# Binder notebook: a 93-residue minibinder against a DUF1871 family protein

The target is a DUF1871 family protein from Clostridium.

Target sequence: MEDRNGRINLIKVQKIINDWDPIGLMKHAPDDEYESEIIQIIHKLLDTDTVEELAKIIRDIFVQAFGEDMFCKTIEECMVVARNIMK

Starting minibinder: MSPRDVLLERLRVLFALNPELYEMRDEYLDLAEKAKSPKDVKALRQAVRELFKEAREIIKEYAEDEELVKEIREAMIEIFESLLKFAEEVKNQ

Folding the sequences together gives this model.
């Protein structure tokens, strides 16, 4: 991880989160809607060892940003996203 | 009604439900009135996300008033939806 952490692909995480569109009130969120959340995920990823850890981090980041009223994804759904990010 | 007009109406509803936030009202309505570019709308989206954090604190404070909590939540969802429609309109100009 250390020798490649500067190469963690922002484009990959951005694509995964934007395709996921977890708030989903319209067919398409703007490309920059989740920029802050994506940056936070990438920052945390360097210290994250497991899919389960990353899934909880993702959930917490989106709950903090949007609240439980708008962010309704389950931890299991966050696990799918986390697995895709850590592949 | 235009997406901007819907957004303004929904913002007014949220502030009417939350008198504790009323000092912020003119600032948010002004931002929505004046937003013309995609950059303006991006700033507006960020501001609304901060407003929603404040509204969620009111929900926690008045949790026993189920009708009020429901109305605040509905207004927040409607604001966010109208804001995304407004963002789409501005991008297509």
């Amino acid at each position: 991880m250390e020798d490649r952490n500067g190469r963690i692909n922002l484009i990959k995480v951005q694509k995964i989160i934007n395709d996921w569109d977890p708030i989903g009130l319209m067919k398409h969120a703007p490309d920059d809607e989740y920029e802050s959340e994506i940056i936070q995920i990438i920052h945390k990823l360097l210290d994250t060892d497991t899919v389960e850890e990353l899934a909880k981090i993702i959930r917490d980041i989106f709950v903090q940003a949007f609240g439980e009223d708008m962010f309704c994804k389950t931890i299991e759904e966050c696990m799918v996203v986390a697995r895709n990010i850590m592949k | 009604m235009s997406p901007r007009d819907v957004l303004l109406e929904r913002l007014r509803v949220l502030f009417a439900l939350n008198p504790e936030l009323y000092e912020m009202r003119d600032e948010y309505l002004d931002l929505a009135e004046k937003a013309k570019s995609p950059k303006d709308v991006k700033a507006l989206r960020q501001a609304v996300r901060e407003l929603f954090k404040e509204a969620r604190e009111i929900i926690k404070e008045y949790a026993e008033d189920e009708e009020l909590v429901k109305e605040i939540r509905e207004a927040m969802i409607e604001i966010f939806e109208s804001l995304l429609k407004f963002a789409e309109e501005v991008k297509n100009q």

All structures and rankings below were computed from modelled interfaces; no experiment has tested them.

## Round 1: R56→E/L84→P

The substitutions R56→E and L84→P, made together on the starting design, ranked worse than that reference, which stayed in place. R56, on binder helix 3, had hydrogen-bonded through its side chain to the backbone of target F66 and packed against target F66 and G67. L84, on helix 4, had packed on target M26 and P30. The variant's pose was not predicted with confidence, so its new contacts cannot be read. Glutamate reverses the charge at 56 and proline tends to disrupt helices, so either change may have hurt; the pair does not say which.

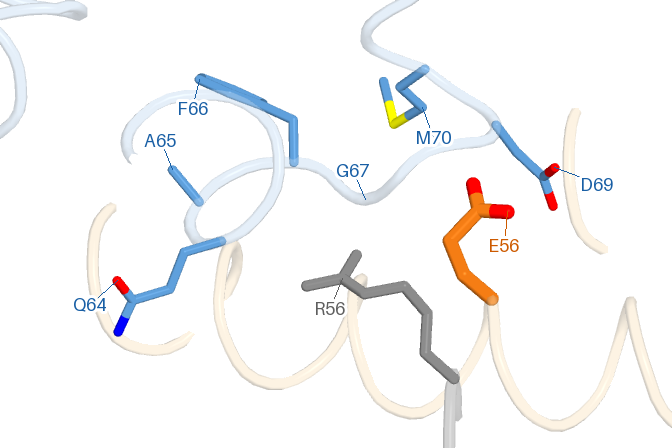
Close-up of R56→E, with the old side chain in gray, the new one in orange and target residues Q64, A65, F66, G67, D69 and M70 in blue. Each close-up shows one of several predicted models, with close polar atoms joined by dashes; the discussion ignores those that don't recur across predictions.

## Round 2: R49→F/L84→S/K85→P

R49→F, L84→S and K85→P together ranked worse, and the starting design remained the reference. R49, on helix 3, had formed a salt bridge with target E37, a side-chain hydrogen bond to the backbone of target E33, and packing on target F66. On helix 4, L84 had covered target M26 and P30, while K85 had leaned on M26. No trustworthy pose came back for the variant. Phenylalanine could still meet F66 but cannot pair with an acid, which probably counted against it, though three changes at once leave the blame shared.

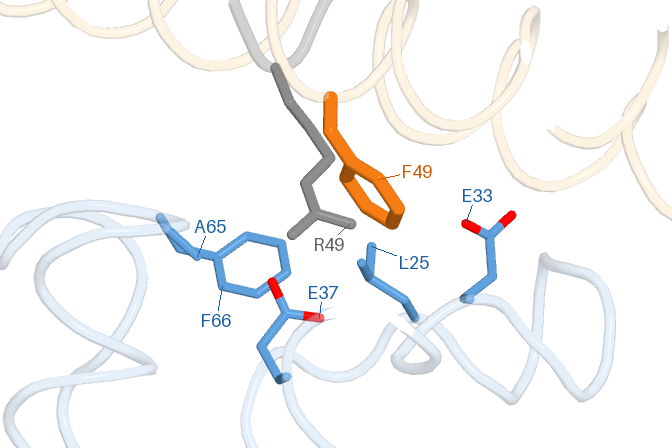
Close-up of R49→F with target residues L25, E33, E37, A65 and F66.

## Round 3: F80→V

F80→V, a single substitution, ranked worse than the reference and was not kept. F80 sits on helix 4 and had packed on five target residues: I23, L25, E33, F66 and M70. The model of the valine version was too uncertain to show which of these survived. Valine is also greasy but much smaller and not aromatic, so it likely filled this broad patch less well.

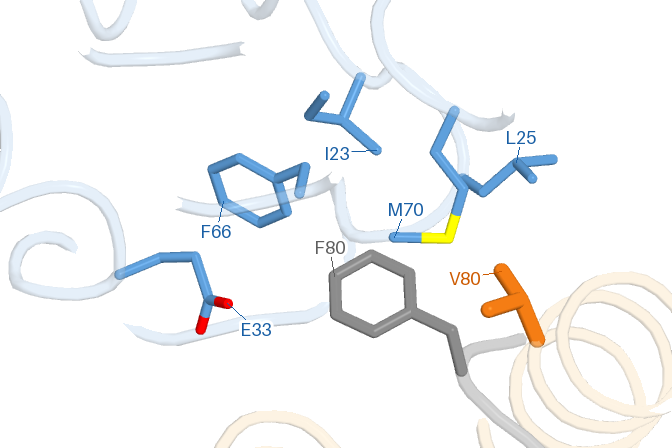
Close-up of F80→V with target residues I23, L25, E33, F66 and M70.

## Round 4: R56→K

Here R56→K was tried alone, and it ranked worse; the starting design was retained. The arginine's side chain had reached the backbone of target F66 while also packing on F66 and G67. Lysine's contacts could not be assigned reliably. Since lysine keeps the positive charge, charge alone does not seem to be what this position supplies. Arginine's larger, flatter polar end may serve better beside an aromatic ring and a backbone partner.

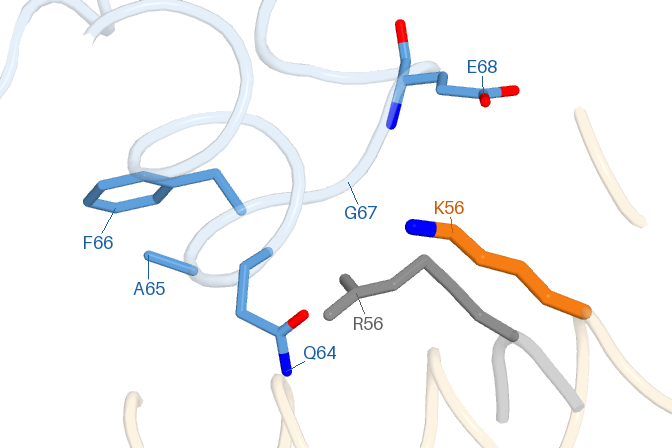
Close-up of R56→K with target residues Q64, A65, F66, G67 and E68.

## Round 5: R45→Q/K85→R

R45→Q with K85→R ranked worse, leaving the reference unchanged. R45, on helix 3, had formed salt bridges with target D32 and E33 and packed on P30. K85, on helix 4, had packed on target M26. The new pose was not dependable. Glutamine is polar but uncharged, so the loss of pairing with two acids is a likely cost, although the change at 85 was never separated from it.

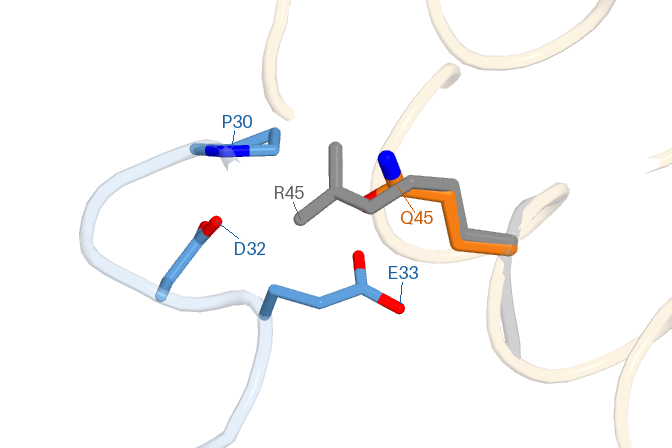
Close-up of R45→Q, laid onto the earlier design's pose, with target residues P30, D32 and E33.

## Round 6: K42→L/R56→L

K42→L and R56→L together ranked about the same as the reference, so the starting design was kept. K42, on helix 3, had made salt bridges with target D32 and E35 and packed on D32; R56 had its backbone hydrogen bond at target F66 and its packing on F66 and G67. Leucine can make neither a salt bridge nor a side-chain hydrogen bond, yet the ranking hardly moved. With no confident pose to inspect, the contacts do not explain this, and one change may have offset the other.

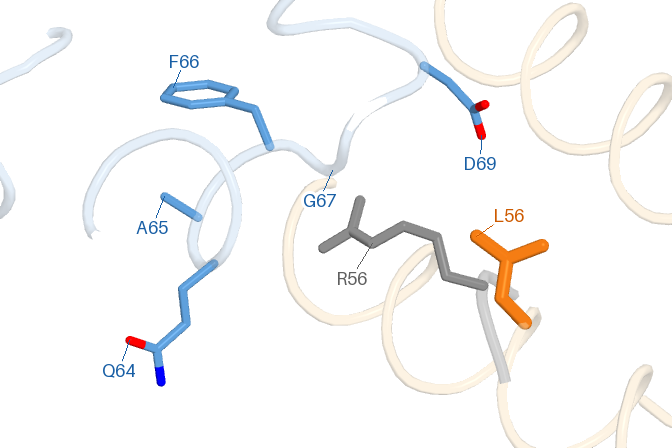
Close-up of R56→L, laid onto the earlier design's pose, with target residues Q64, A65, F66, G67 and D69.

## Round 7: K42→R/R45→M/R56→N

The triple substitution K42→R, R45→M and R56→N ranked worse, and the reference held. K42 had paired with target D32 and E35, R45 with D32 and E33, and R56 had engaged F66 and G67. The variant's placement was uncertain, so replacement contacts are unknown. K42→R preserves charge, whereas methionine at 45 removes it next to two acids; that is a plausible weakness, but the three effects cannot be divided.

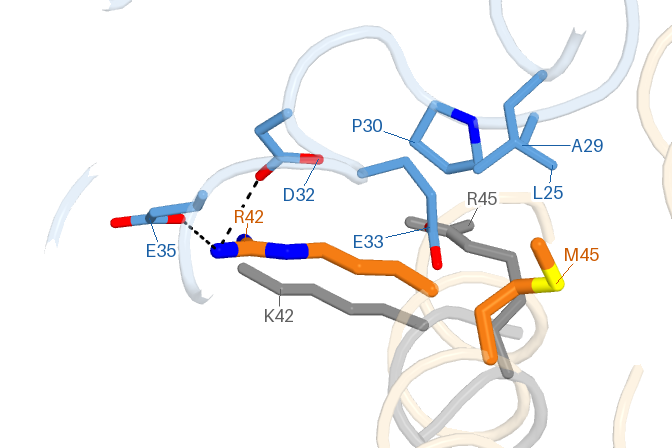
Close-up of K42→R and R45→M with target residues L25, A29, P30, D32, E33 and E35.

## Round 8: R73→K/F80→Y

R73→K and F80→Y together ranked better than the starting design, and both were carried forward as the new reference. On helix 4, R73 had packed on and paired with target D69; K73 still packed there, though the salt bridge no longer appeared in this model. Y80 kept all five of the phenylalanine's packing partners, I23, L25, E33, F66 and M70, and added a hydrogen bond to E33. An aromatic ring with a polar hydroxyl probably suits this mixed patch, but the gain belongs to the pair.

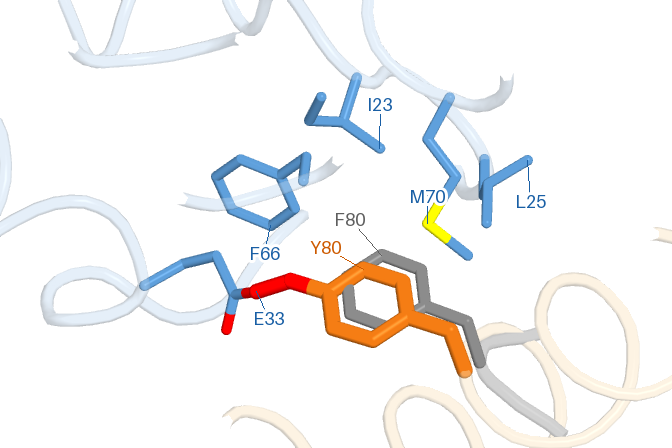
Close-up of F80→Y with target residues I23, L25, E33, F66 and M70.

## Round 9: I77→F/L84→V

I77→F plus L84→V ranked worse than the round 8 design, which remained the reference. Both positions are on helix 4: I77 had packed on target M70, and L84 on M26 and P30. The resulting pose was not confident. Phenylalanine is bulkier than isoleucine and may have crowded its neighbours, but the valine came with it and neither was tested alone here.

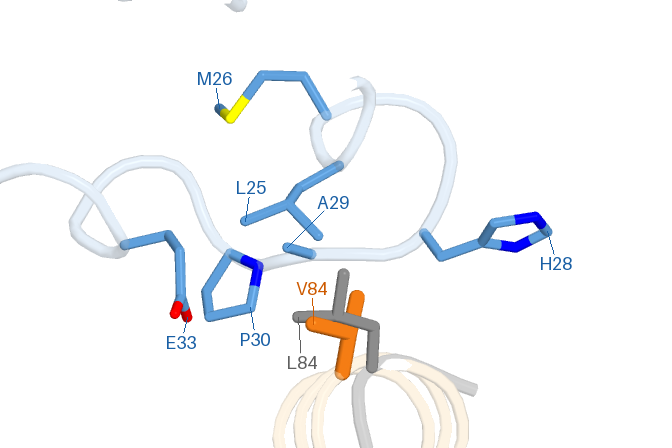
Close-up of L84→V with target residues L25, M26, H28, A29, P30 and E33.

## Round 10: R49→K/Y80→R

R49→K and Y80→R ranked worse together, so the round 8 design stayed. In that reference R49 formed salt bridges with both target E33 and E37, hydrogen-bonded to the backbone of E33 and packed on F66. Y80 covered its five-residue patch and hydrogen-bonded to E33. The variant gave no reliable contacts. Arginine at 80 could in principle meet E33, but it gives up the aromatic ring among largely greasy neighbours, a probable loss; the share due to R49→K is unknown.

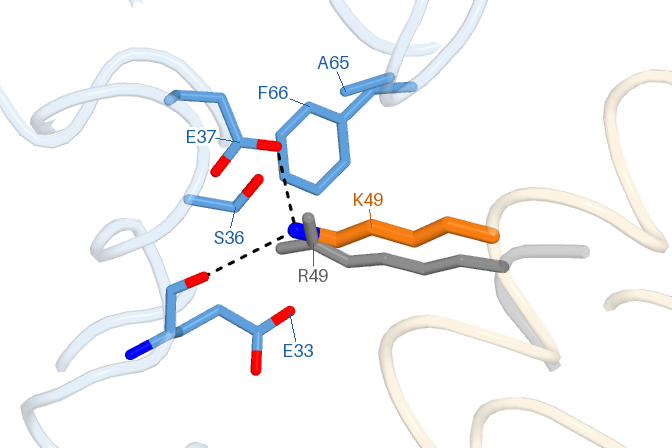
Close-up of R49→K with target residues E33, S36, E37, A65 and F66.

## Round 11: Y80→S/E88→S

Y80→S with E88→S ranked far worse, and the reference did not change. Y80 was the broad helix 4 contact described above, while E88, further along the same helix, only grazed target M26. The model could not place the variant confidently. Serine keeps a hydroxyl but almost none of tyrosine's bulk, so an emptied patch at 80 is the likelier cause, given how little E88 touched.

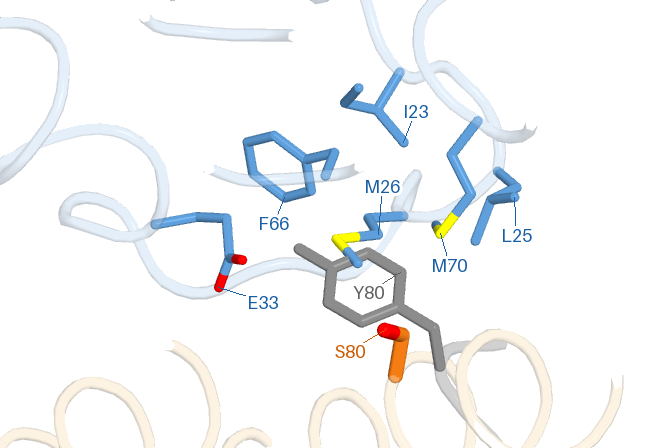
Close-up of Y80→S with target residues I23, L25, M26, E33, F66 and M70.

## Round 12: L84→A/E88→F

L84→A and E88→F ranked better as a pair and became the new reference. L84 had packed on target M26 and P30; A84 packed instead on H28 and A29. F88 gained packing on P30, where the glutamate had made only slight contact with M26, and K91 also settled on P30. In exchange, K42 lost its packing on D32, F52 its packing on M70, and Y80 its hydrogen bond to E33. A small residue beside a large aromatic one may fit this loop well, though the two were not separated.

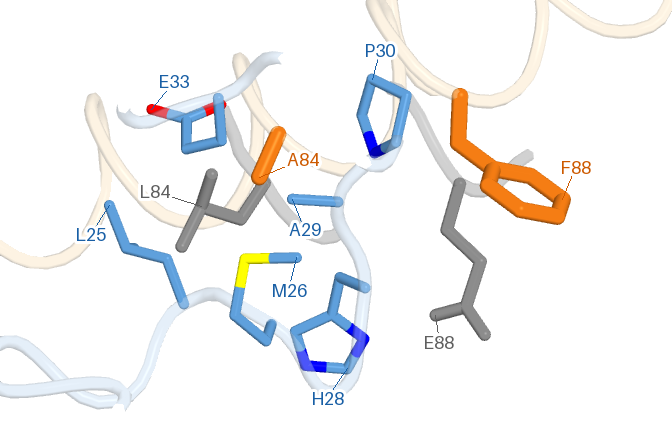
Close-up of L84→A and E88→F with target residues L25, M26, H28, A29, P30 and E33.

## Round 13: I77→P

The single substitution I77→P ranked better and was carried forward. P77 packed on target M70 just as I77 had. Elsewhere, K53 gained packing on target Q64 and E81 a hydrogen bond to H28. Proline is usually unwelcome within a helix, so the result is surprising, and the unchanged contact with M70 does not explain it.

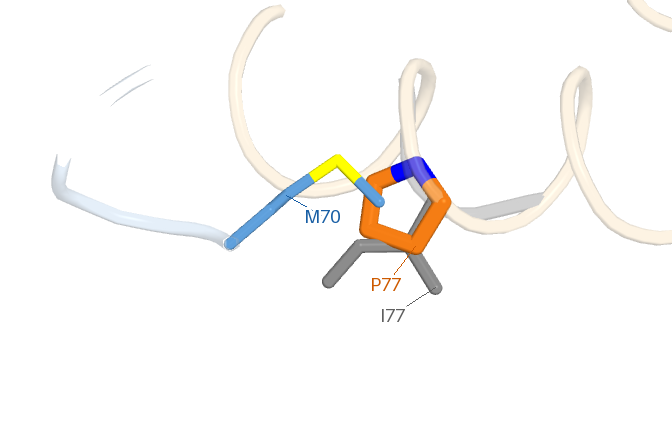
Close-up of I77→P with target residue M70.

## Round 14: Q46→E/F52→M/K85→H

Q46→E, F52→M and K85→H together ranked better, and all three were adopted. On helix 3, Q46 had made only marginal contact with target S36, while E46 hydrogen-bonded to it; an acid beside a hydroxyl is a sensible match. Position 52 had no steady target contact before or after. K85 had packed on target H28, which H85 merely brushed. K42 regained a salt bridge with D32, R45 gained a side-chain hydrogen bond to the backbone of D32, and R56 packed on F66. E81 and A84 lost contacts with H28. The improvement cannot be assigned to any one change.

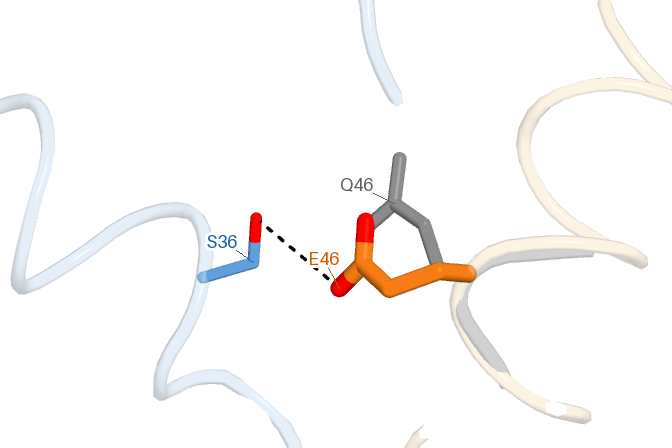
Close-up of Q46→E with target residue S36.

## Round 15: R45→N/R56→Y

R45→N and R56→Y ranked far worse together, and the round 14 design remained the reference. R45 had paired with target D32 and E33, packed on both and hydrogen-bonded to the backbone of D32. R56 had reached the backbones of Q64 and F66 and packed on F66 and G67. No confident pose replaced this network. Both substitutions remove a positive charge, and at 45 that leaves two acids without their partner, a likely but unisolated cost.

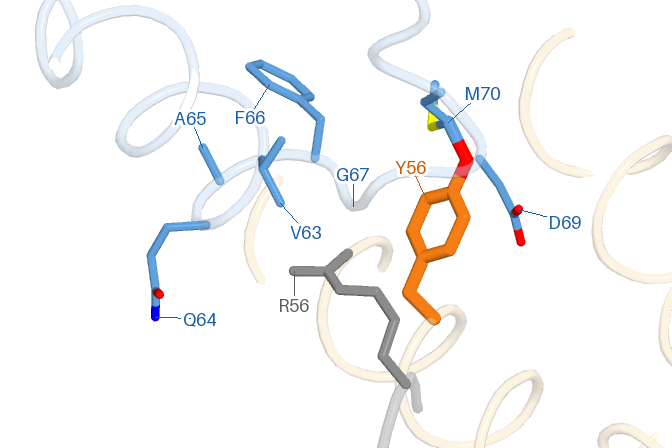
Close-up of R56→Y with target residues V63, Q64, A65, F66, G67, D69 and M70.

## Round 16: A84→G

A84→G, on its own, ranked far worse and was set aside. A84 had packed on target A29, whereas G84 made only faint contact with H28, A29, P30 and E33. E81 gained packing on H28, but E46 lost its hydrogen bond to S36 and F88 its packing on H28 and A29. Glycine lacks a side chain and loosens helices, which may explain why the damage reached beyond position 84.

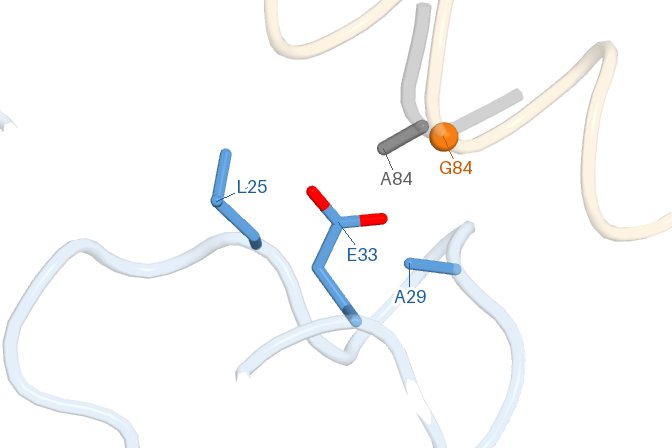
Close-up of A84→G with target residues L25, A29 and E33.

## The final design

The best design overall was the one from round 14. It carries R73→K, F80→Y, L84→A, E88→F, I77→P, Q46→E, F52→M and K85→H, and it ranked far better than the starting design, with a confidently predicted interface.

Final minibinder: MSPRDVLLERLRVLFALNPELYEMRDEYLDLAEKAKSPKDVKALREAVRELMKEAREIIKEYAEDEELVKEIKEAMPEIYESLAHFAFEVKNQ

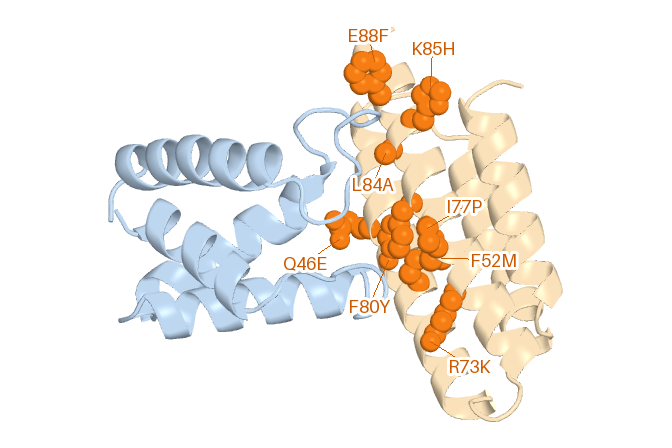
The whole final complex, with the target in pale blue, the binder in pale orange and the side chains that differ from the start as orange spheres.

## What this target wants from a binder

The predictions favor a helix 3 rich in positive charge facing the target's acids. In the final model, K42 pairs with target D32 and E35, R45 with D32 and E33, and R49 with E33 and E37. Every replacement at 45 or 49 ranked worse, always in company with other changes, so arginine is the safer choice there, not a proven need. The case for K42 is weaker: leucine there, combined with R56→L, made almost no difference.

At 56, arginine is favored for reaching the backbones of target Q64 and F66 while packing on F66 and G67. Lysine alone ranked worse, but the near-tie with leucine leaves some doubt. At 46, glutamate offers a hydrogen bond to target S36, and at 73, lysine can pair with D69; both arrived with other substitutions.

Helix 4 favors a large aromatic at 80, set against target F66 and M70. Valine alone ranked worse, serine and arginine did so in combinations, and tyrosine came in with a winning pair. Further along, the predictions favor a small alanine at 84, with F88 over target H28, A29 and P30. Glycine at 84 is the clearest thing to avoid. Proline was favored at 77, but that should not be generalized: the sets containing proline at 84 or 85 ranked worse.